# Side-chain swaps in a minibinder for a DOMON-like protein

The target is a DOMON-like domain-containing protein from Pseudomonadota.

Target sequence: MSVIVLQPHPATPCAAIHRFQVRAGLDPSGRLALGYAVEGDIDGLLIPAPAAPGRADGLWRQTCCEAFLARPGLPGYLEFNFSPCGAWAAYRFRAYRAGMAVAEPAQPPLVQVHRTPYRLALSATVELRGLVPEPAGTGYRMALSAVVEDRDGGLSYWALAHPPGRPDFHHDHGFALVLSPSHP

Starting binder, 70 residues: MVKLTKAEFETLLFGLAFIGSRKEALSFVKSLEEQGNNKQAEVLKEIIEKYKDSDKINIDYEDLKEYKED

Predicted complex (target, then binder):
């Protein structure tokens, strides 16, 4: 299980965060599993309070963990958003920020959160079967990212890789992780 | 024995990422209970009891695998 370190966008530092790590796994049946962990002064952040689980839009306006999946060689991608409150969203795009539509996983993603004064952890699973063409024998290119709101109302943008310029989680440059099915 | 669905198993396994102490694991049990994830909380409590004489723990796939439904 590989550990990925997310980098803050250089224009949006966040002094409260010491380290932001993510683990990602894909089983052969097409279940995506994610674990995000923020280490730092968690009381210096604004973390959405627990709420009823379910789909919601606009989660990225507050602290929110995100994953993007694309098939190598095909246009388009999926975007998943996971809120510390337990809400989630899923979208598909035909091309870079174009042709957006709601994506409907066969089962609602399961989102779980654990918080201490020094660590915020979010885990999620997403059923990919039925969302994308045949996953067998191929993997995904992934982008992993998060928006973090601090207590001063500032937003910081964290990603596996950042393109030049403004924060842009949809940019192809950020799809720098190759994830293939693996057995436990 | 309590059995976890595949989704419950994977979210618990990935939620334990970077947890390395008994105190942190017990805190996670409380978070699971608060979110209504009582099956996962019971599984984690049972595993934590196996480490009753240690302040450091590393709960991984091998500890959890017997709780995963077939």
């Amino acid at each position: 299980m590989s550990v990925i370190v997310l980098q803050p966008h250089p224009a949006t530092p966040c002094a409260a965060i010491h380290r932001f790590q993510v683990r990602a796994g894909l089983d052969p049946s097409g279940r995506l599993a994610l674990g995000y962990a923020v280490e730092g002064d968690i009381d210096g952040l604004l973390i959405p309070a627990p709420a009823a689980p379910g789909r919601a839009d606009g989660l990225w306006r507050q602290t929110c963990c995100e994953a993007f999946l694309a098939r190598p060689g095909l246009p388009g991608y999926l975007e998943f958003n996971f809120s510390p409150c337990g809400a989630w969203a899923a979208y598909r795009f035909r091309a870079y920020r174009a042709g957006m539509a709601v994506a409907e996983p066969a089962q609602p993603p399961l989102v779980q959160v654990h918080r201490t004064p020094y660590r915020l952890a979010l885990s999620a699973t997403v059923e990919l079967r039925g969302l994308v063409p045949e996953p067998a024998g191929t993997g995904y290119r992934m982008a992993l990212s998060a928006v973090v709101e601090d207590r001063d109302g500032g937003l910081s943008y964290w990603a596996l890789a950042h393109p030049p310029g403004r924060p842009d989680f949809h940019h192809d440059h950020g799809f720098a992780l190759v994830l293939s099915p693996s057995h436990p | 024995m309590v059995k976890l669905t595949k989704a419950e198993f994977e979210t618990l396994l990935f939620g334990l990422a970077f947890i390395g102490s008994r105190k942190e694991a017990l805190s996670f049990v409380k978070s699971l209970e608060e979110q209504g994830n009582n099956k996962q909380a019971e599984v984690l409590k049972e595993i934590i009891e196996k480490y009753k004489d240690s302040d450091k723990i590393n709960i991984d796939y091998e500890d959890l695998k017997e709780y995963k439904e077939d």

The site lies mostly on the target's strands, where small and nonpolar residues, including Gly25, Ala33 and Leu110, mix with polar Gln112 and His114 and charged Arg23, Asp27, Arg31 and Arg119. All structures and binding effects here are computed rather than measured, so they may be mistaken.

Every swap is in the binder, and each mutant is built from and compared with the best design so far.

## p.Thr11Asn

Problem: What does p.Thr11Asn do in helix 1?

Solution: Predicted affinity is far lower, so Thr11 stays. Threonine rests against target Leu110 and Gln112 and makes a backbone hydrogen bond with target Ser123. The mutant cannot be placed reliably, suggesting that threonine's compact, branched shape matters.

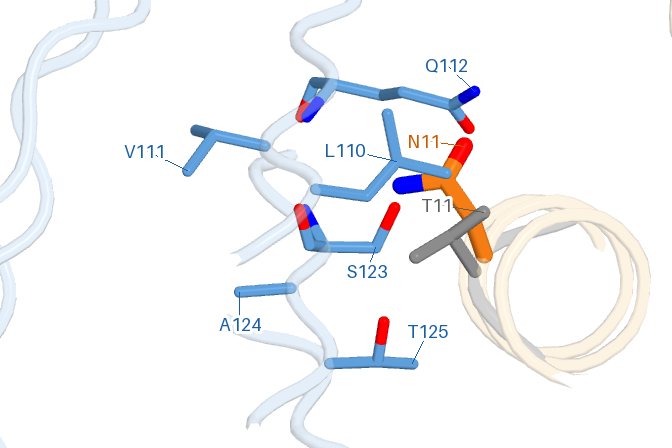
p.Thr11Asn is overlaid on the earlier pose near target Leu110, Gln112 and Ser123, with the old side chain gray, the new orange and target residues blue. In every panel, a dashed line is a polar contact in that particular model; the text goes by what most predictions agree on, which may be fewer bonds.

## p.Leu32Ile

Problem: Does moving a side-chain branch with p.Leu32Ile matter in helix 2?

Solution: The swap is predicted to improve binding and is carried forward. Both side chains only graze target Gln112, so the contacts do not explain the gain.

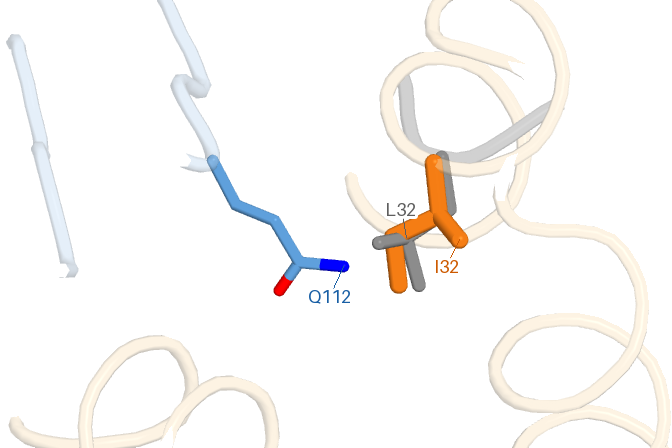
p.Leu32Ile is shown beside target Gln112.

## p.Glu8Leu

Problem: How does helix 1 respond to p.Glu8Leu?

Solution: Predicted affinity decreases sharply, and Glu8 remains. Glutamate only brushes target Leu110, yet the mutant has no dependable binding pose. The charge may help in ways direct contacts do not reveal.

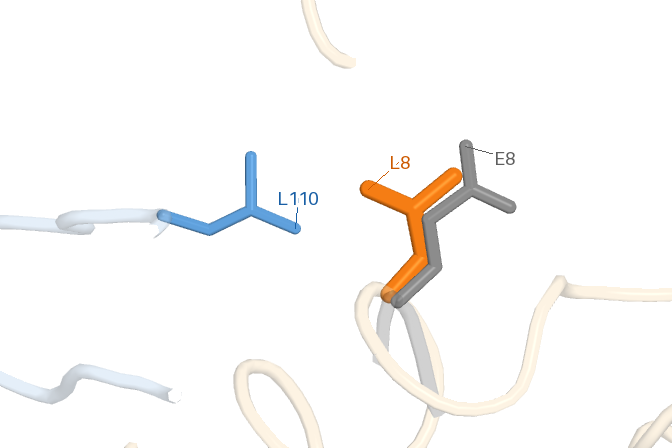
p.Glu8Leu appears with target Leu110.

## p.Ala7Lys

Problem: What follows when p.Ala7Lys adds a long, positive side chain to helix 1?

Solution: This is predicted to impair binding severely and is dropped. Ala7 lightly touches target Arg31, Leu110 and Thr125. Lysine might crowd them or repel the arginine, although the mutant's placement is uncertain.

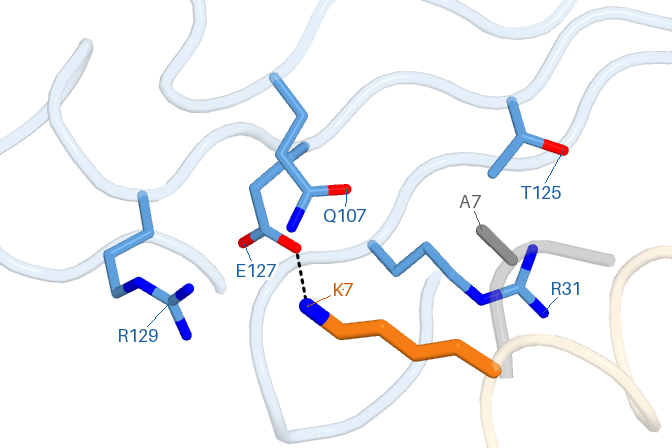
p.Ala7Lys is drawn with target Arg31, Thr125 and Glu127.

## p.Asp63Glu

Problem: Does lengthening an acid in helix 4 with p.Asp63Glu change anything?

Solution: The mutant's predicted affinity is much lower, so Asp63 stays. Aspartate has no consistent target contact, leaving it unexplained why glutamate yields no convincing complex.

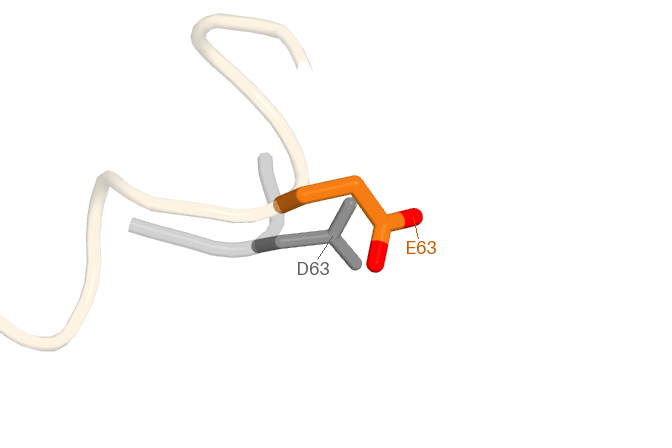
p.Asp63Glu is shown with no target residue close enough to draw.

## p.Ala7Asp and p.Ile32Gln

Problem: How do the polar swaps p.Ala7Asp and p.Ile32Gln fare together?

Solution: Predicted affinity decreases greatly, and neither is kept. Ala7 skims target Arg31, Leu110 and Thr125, while Ile32 skims target Gln112. The mutant lacks a trustworthy pose, and neither swap can be blamed alone.

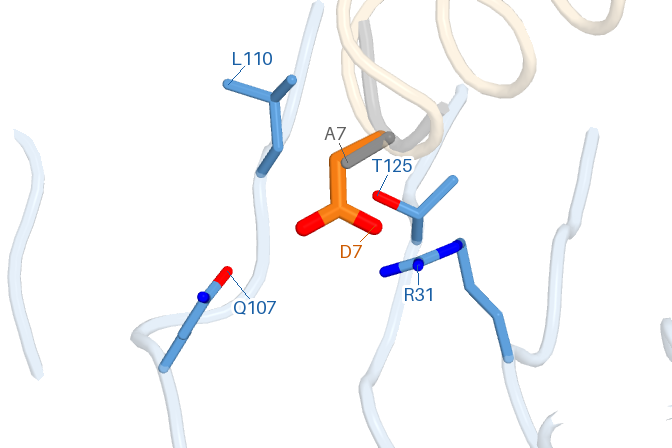
p.Ala7Asp is laid onto the earlier pose near target Arg31, Leu110 and Thr125.

## p.Ile32Leu and p.Gln35Asn

Problem: What happens in helix 2 when p.Ile32Leu accompanies p.Gln35Asn?

Solution: The pair is predicted to impair binding greatly and is discarded. Ile32 grazes target Gln112, while Gln35 lies against target Val113 and hydrogen-bonds to its backbone. The mutant's contacts are uncertain. Restoring leucine undoes an earlier gain, but asparagine's share is not isolated.

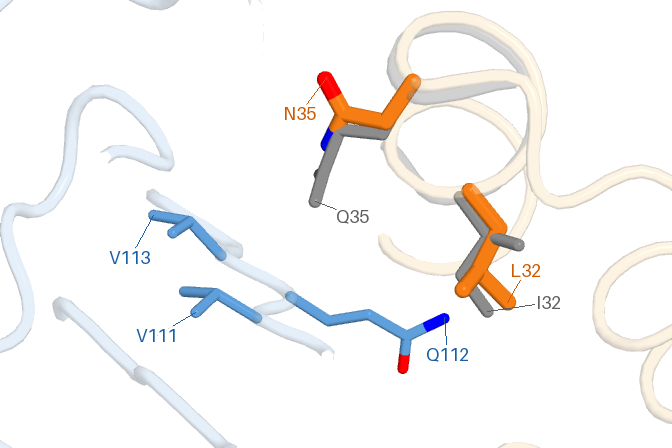
p.Gln35Asn and p.Ile32Leu are overlaid on the earlier pose beside target Val111, Gln112 and Val113.

## p.Glu24Lys

Problem: What does reversing a helix 2 charge with p.Glu24Lys do?

Solution: Predicted affinity is far lower, so Glu24 remains. Glutamate forms a salt bridge with target Arg119. Lysine probably turns that attraction into repulsion, and no reliable bound arrangement emerges.

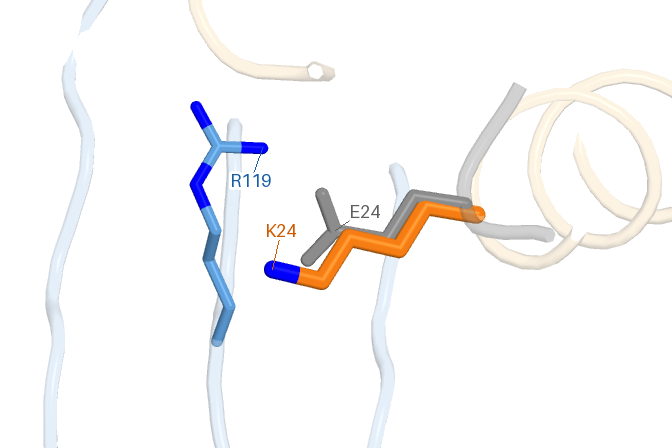
p.Glu24Lys appears with target Arg119.

## p.Gly15Thr

Problem: How does adding a side chain with p.Gly15Thr affect helix 1?

Solution: The swap is predicted to impair binding severely, and Gly15 stays. Glycine just reaches target Ser123. The mutant has no clear pose; threonine may be too bulky for this close approach.

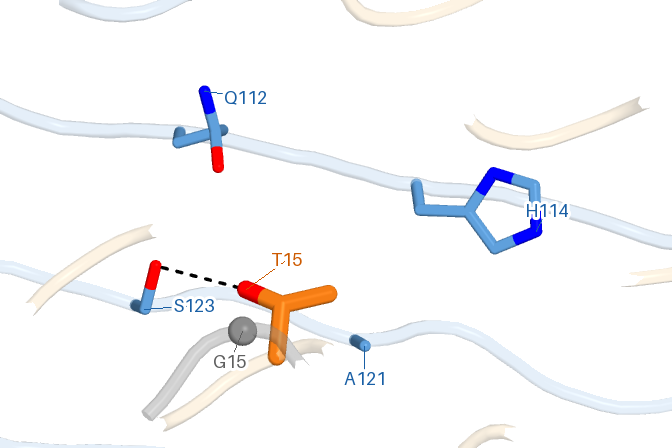
p.Gly15Thr is drawn with target Gln112, His114, Ala121 and Ser123.

## p.Glu24Leu

Problem: What if p.Glu24Leu makes position 24 nonpolar?

Solution: Predicted affinity decreases, so Glu24 is retained. Leucine trades the salt bridge to target Arg119 for glancing contact with target His114 and Thr116. The hydrogen bond to that histidine also shifts from binder Ser31 to Ser27. Losing attraction without adding repulsion may explain why leucine costs less than lysine.

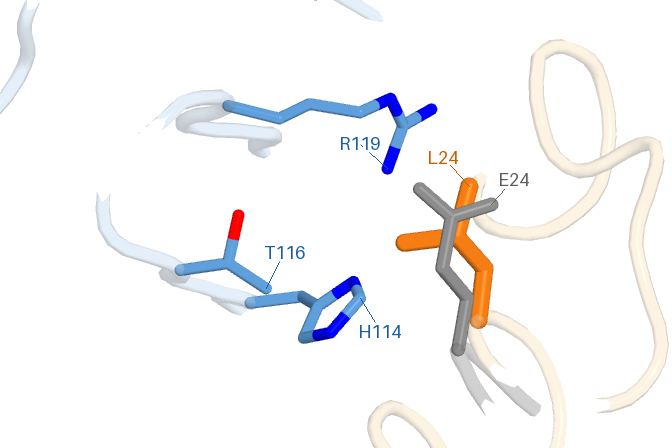
p.Glu24Leu is shown with target His114, Thr116 and Arg119.

## p.Glu8Val

Problem: How does the smaller, branched side chain of p.Glu8Val fare?

Solution: Predicted affinity is much lower, and the swap is dropped. Valine sits more firmly against target Leu110 than glutamate does, but binder Glu24 loses its salt bridge to target Arg119. Both nonpolar swaps at position 8 suggest that glutamate supports the interface indirectly.

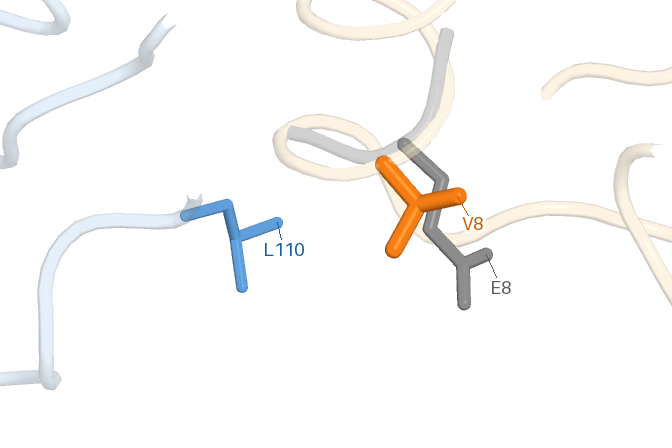
p.Glu8Val is drawn beside target Leu110.

## p.Phe28Arg and p.Gln40Ile

Problem: What results from combining p.Phe28Arg in helix 2 with p.Gln40Ile in helix 3?

Solution: Together they are predicted to impair binding severely, so neither is kept. Phe28 leans on target His114, and Gln40 hydrogen-bonds to target Gln112. The mutant cannot be positioned with confidence. Losing the aromatic ring, the hydrogen-bonding amide or both could be responsible.

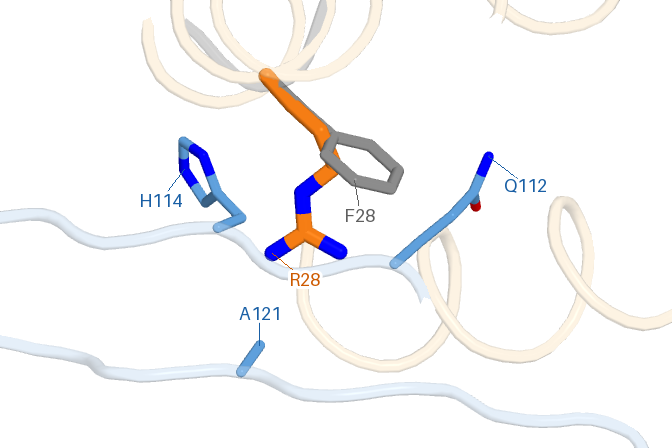
p.Phe28Arg is overlaid on the earlier pose near target Gln112, His114 and Ala121.

## p.Glu10Leu

Problem: What comes of removing a helix 1 charge with p.Glu10Leu?

Solution: Predicted affinity increases greatly, making this the best design so far. Glu10 sits near the like charge of target Asp27, whereas leucine nestles against target Asp27, Arg31 and Pro184. Replacing repulsion with packing probably explains the gain. Target Gln112 also gains packing from binder Ile32 and loses its hydrogen bond with binder Gln40.

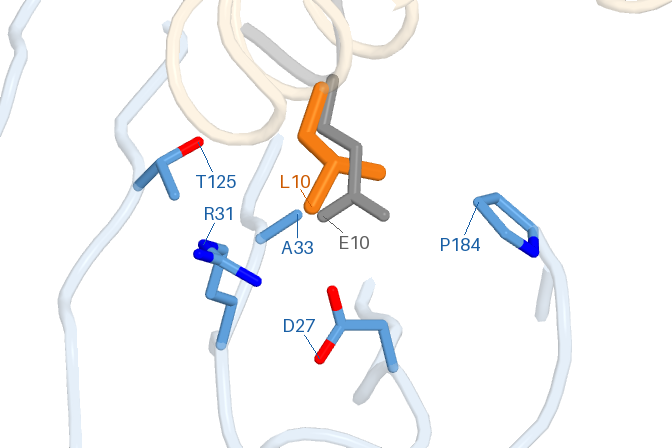
p.Glu10Leu appears among target Asp27, Arg31 and Pro184.

## p.Gln35Asn

Problem: What does shortening a helix 2 amide with p.Gln35Asn do on its own?

Solution: Predicted affinity is essentially unchanged, and Gln35 stays. Glutamine touches target Val113 and hydrogen-bonds to its backbone, while asparagine directs its packing and hydrogen bonding to target Gln112. That residue also gains a hydrogen bond from binder Asn37 and loses packing from binder Thr11. The exchanges appear to balance. The earlier loss alongside p.Ile32Leu may therefore owe more to position 32, although that mutant also lacks Leu10.

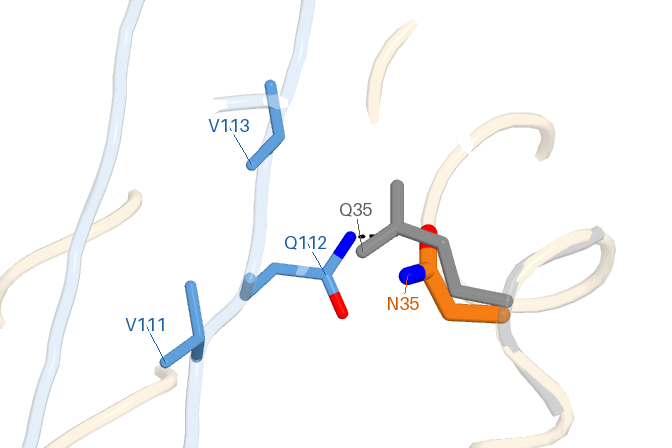
p.Gln35Asn is shown beside target Val111, Gln112 and Val113.

## p.Leu12Ser and p.Ala17Gly

Problem: How does helix 1 respond to the smaller residues of p.Leu12Ser and p.Ala17Gly?

Solution: Predicted affinity decreases steeply, and both swaps are discarded. Leu12 only brushes target Gln112, while Ala17 rests against target Arg23. No dependable complex emerges for the mutant. Both swaps remove nonpolar surface, and glycine may loosen the helix, but their effects cannot be separated.

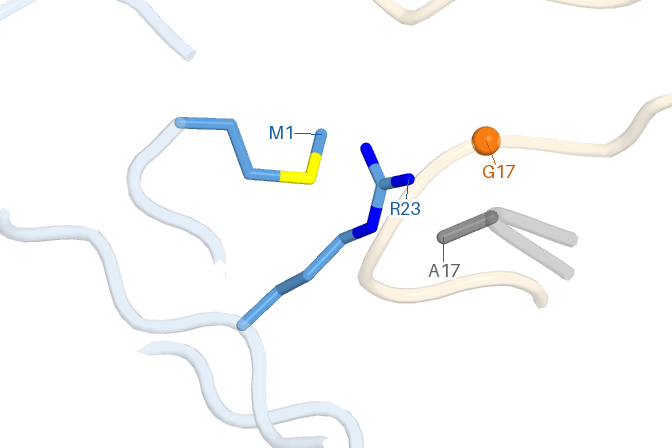
p.Ala17Gly is laid onto the earlier pose near target Met1 and Arg23.

## p.Gln40Met and p.Asp60Thr

Problem: What happens with p.Gln40Met in helix 3 and p.Asp60Thr in a loop?

Solution: Predicted affinity is higher, and both swaps are kept. Gln40 has no lasting target contact at this stage, whereas methionine settles against target Gln112. Position 60 makes no consistent contact before or after. Elsewhere, binder Ala7 and Glu8 gain packing with target Thr125 and Leu110, respectively, and binder Thr11 loses packing with target Gln112. Binder Gln35 trades packing against target Val113 for a hydrogen bond to the backbone of target Val111. Methionine's flexible, nonpolar side chain plausibly helps, but neither swap is tested alone.

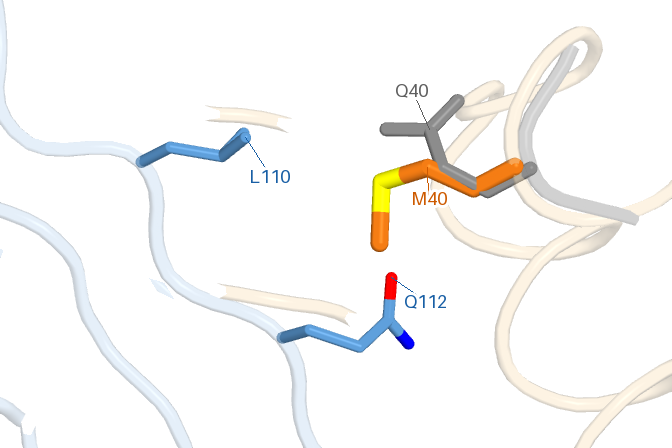
p.Gln40Met is drawn with target Leu110 and Gln112.

## The final design

The best design overall carries p.Glu10Leu, p.Leu32Ile, p.Gln40Met and p.Asp60Thr. Its predicted affinity is far higher than the starting binder's, and its interface is modelled with confidence.

Final sequence: MVKLTKAEFLTLLFGLAFIGSRKEALSFVKSIEEQGNNKMAEVLKEIIEKYKDSDKINITYEDLKEYKED

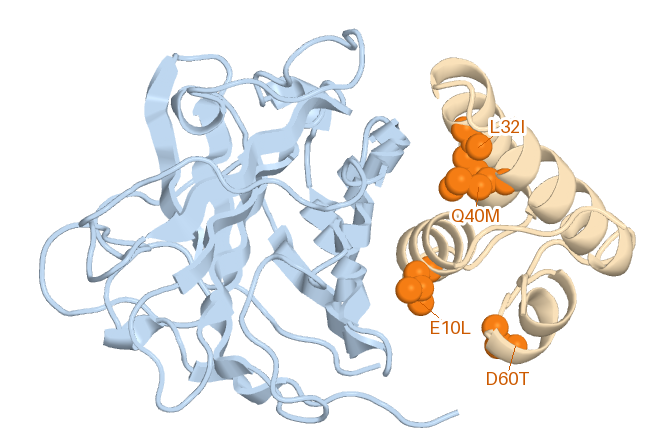
The final complex shows the target in pale blue and the binder in pale orange, with side chains that differ from the start as orange spheres.

## What this target wants from a binder

In binder helix 1, the predictions favor nonpolar leucine at position 10, compact Thr11 against target Leu110, Ser123 and Thr125, and very small residues at positions 7 and 15. The aromatic rings of binder Phe14 and Phe18 cover the strands around target Arg23, although no swap tests them.

In helix 2, they favor an acid at position 24 facing target Arg119, isoleucine at 32 beside target Gln112, and a hydrogen-bonding amide at 35. Binder Ser27, Phe28 and Ser31 engage target His114, while Met40, favored together with Thr60, adds packing against target Gln112.

The predictions argue against like charges facing target Asp27 or Arg119, added bulk at binder positions 7 and 15, and nonpolar replacements for binder Glu8. They also caution against assuming that a residue with no consistent target contact, such as binder Asp63, is free to change.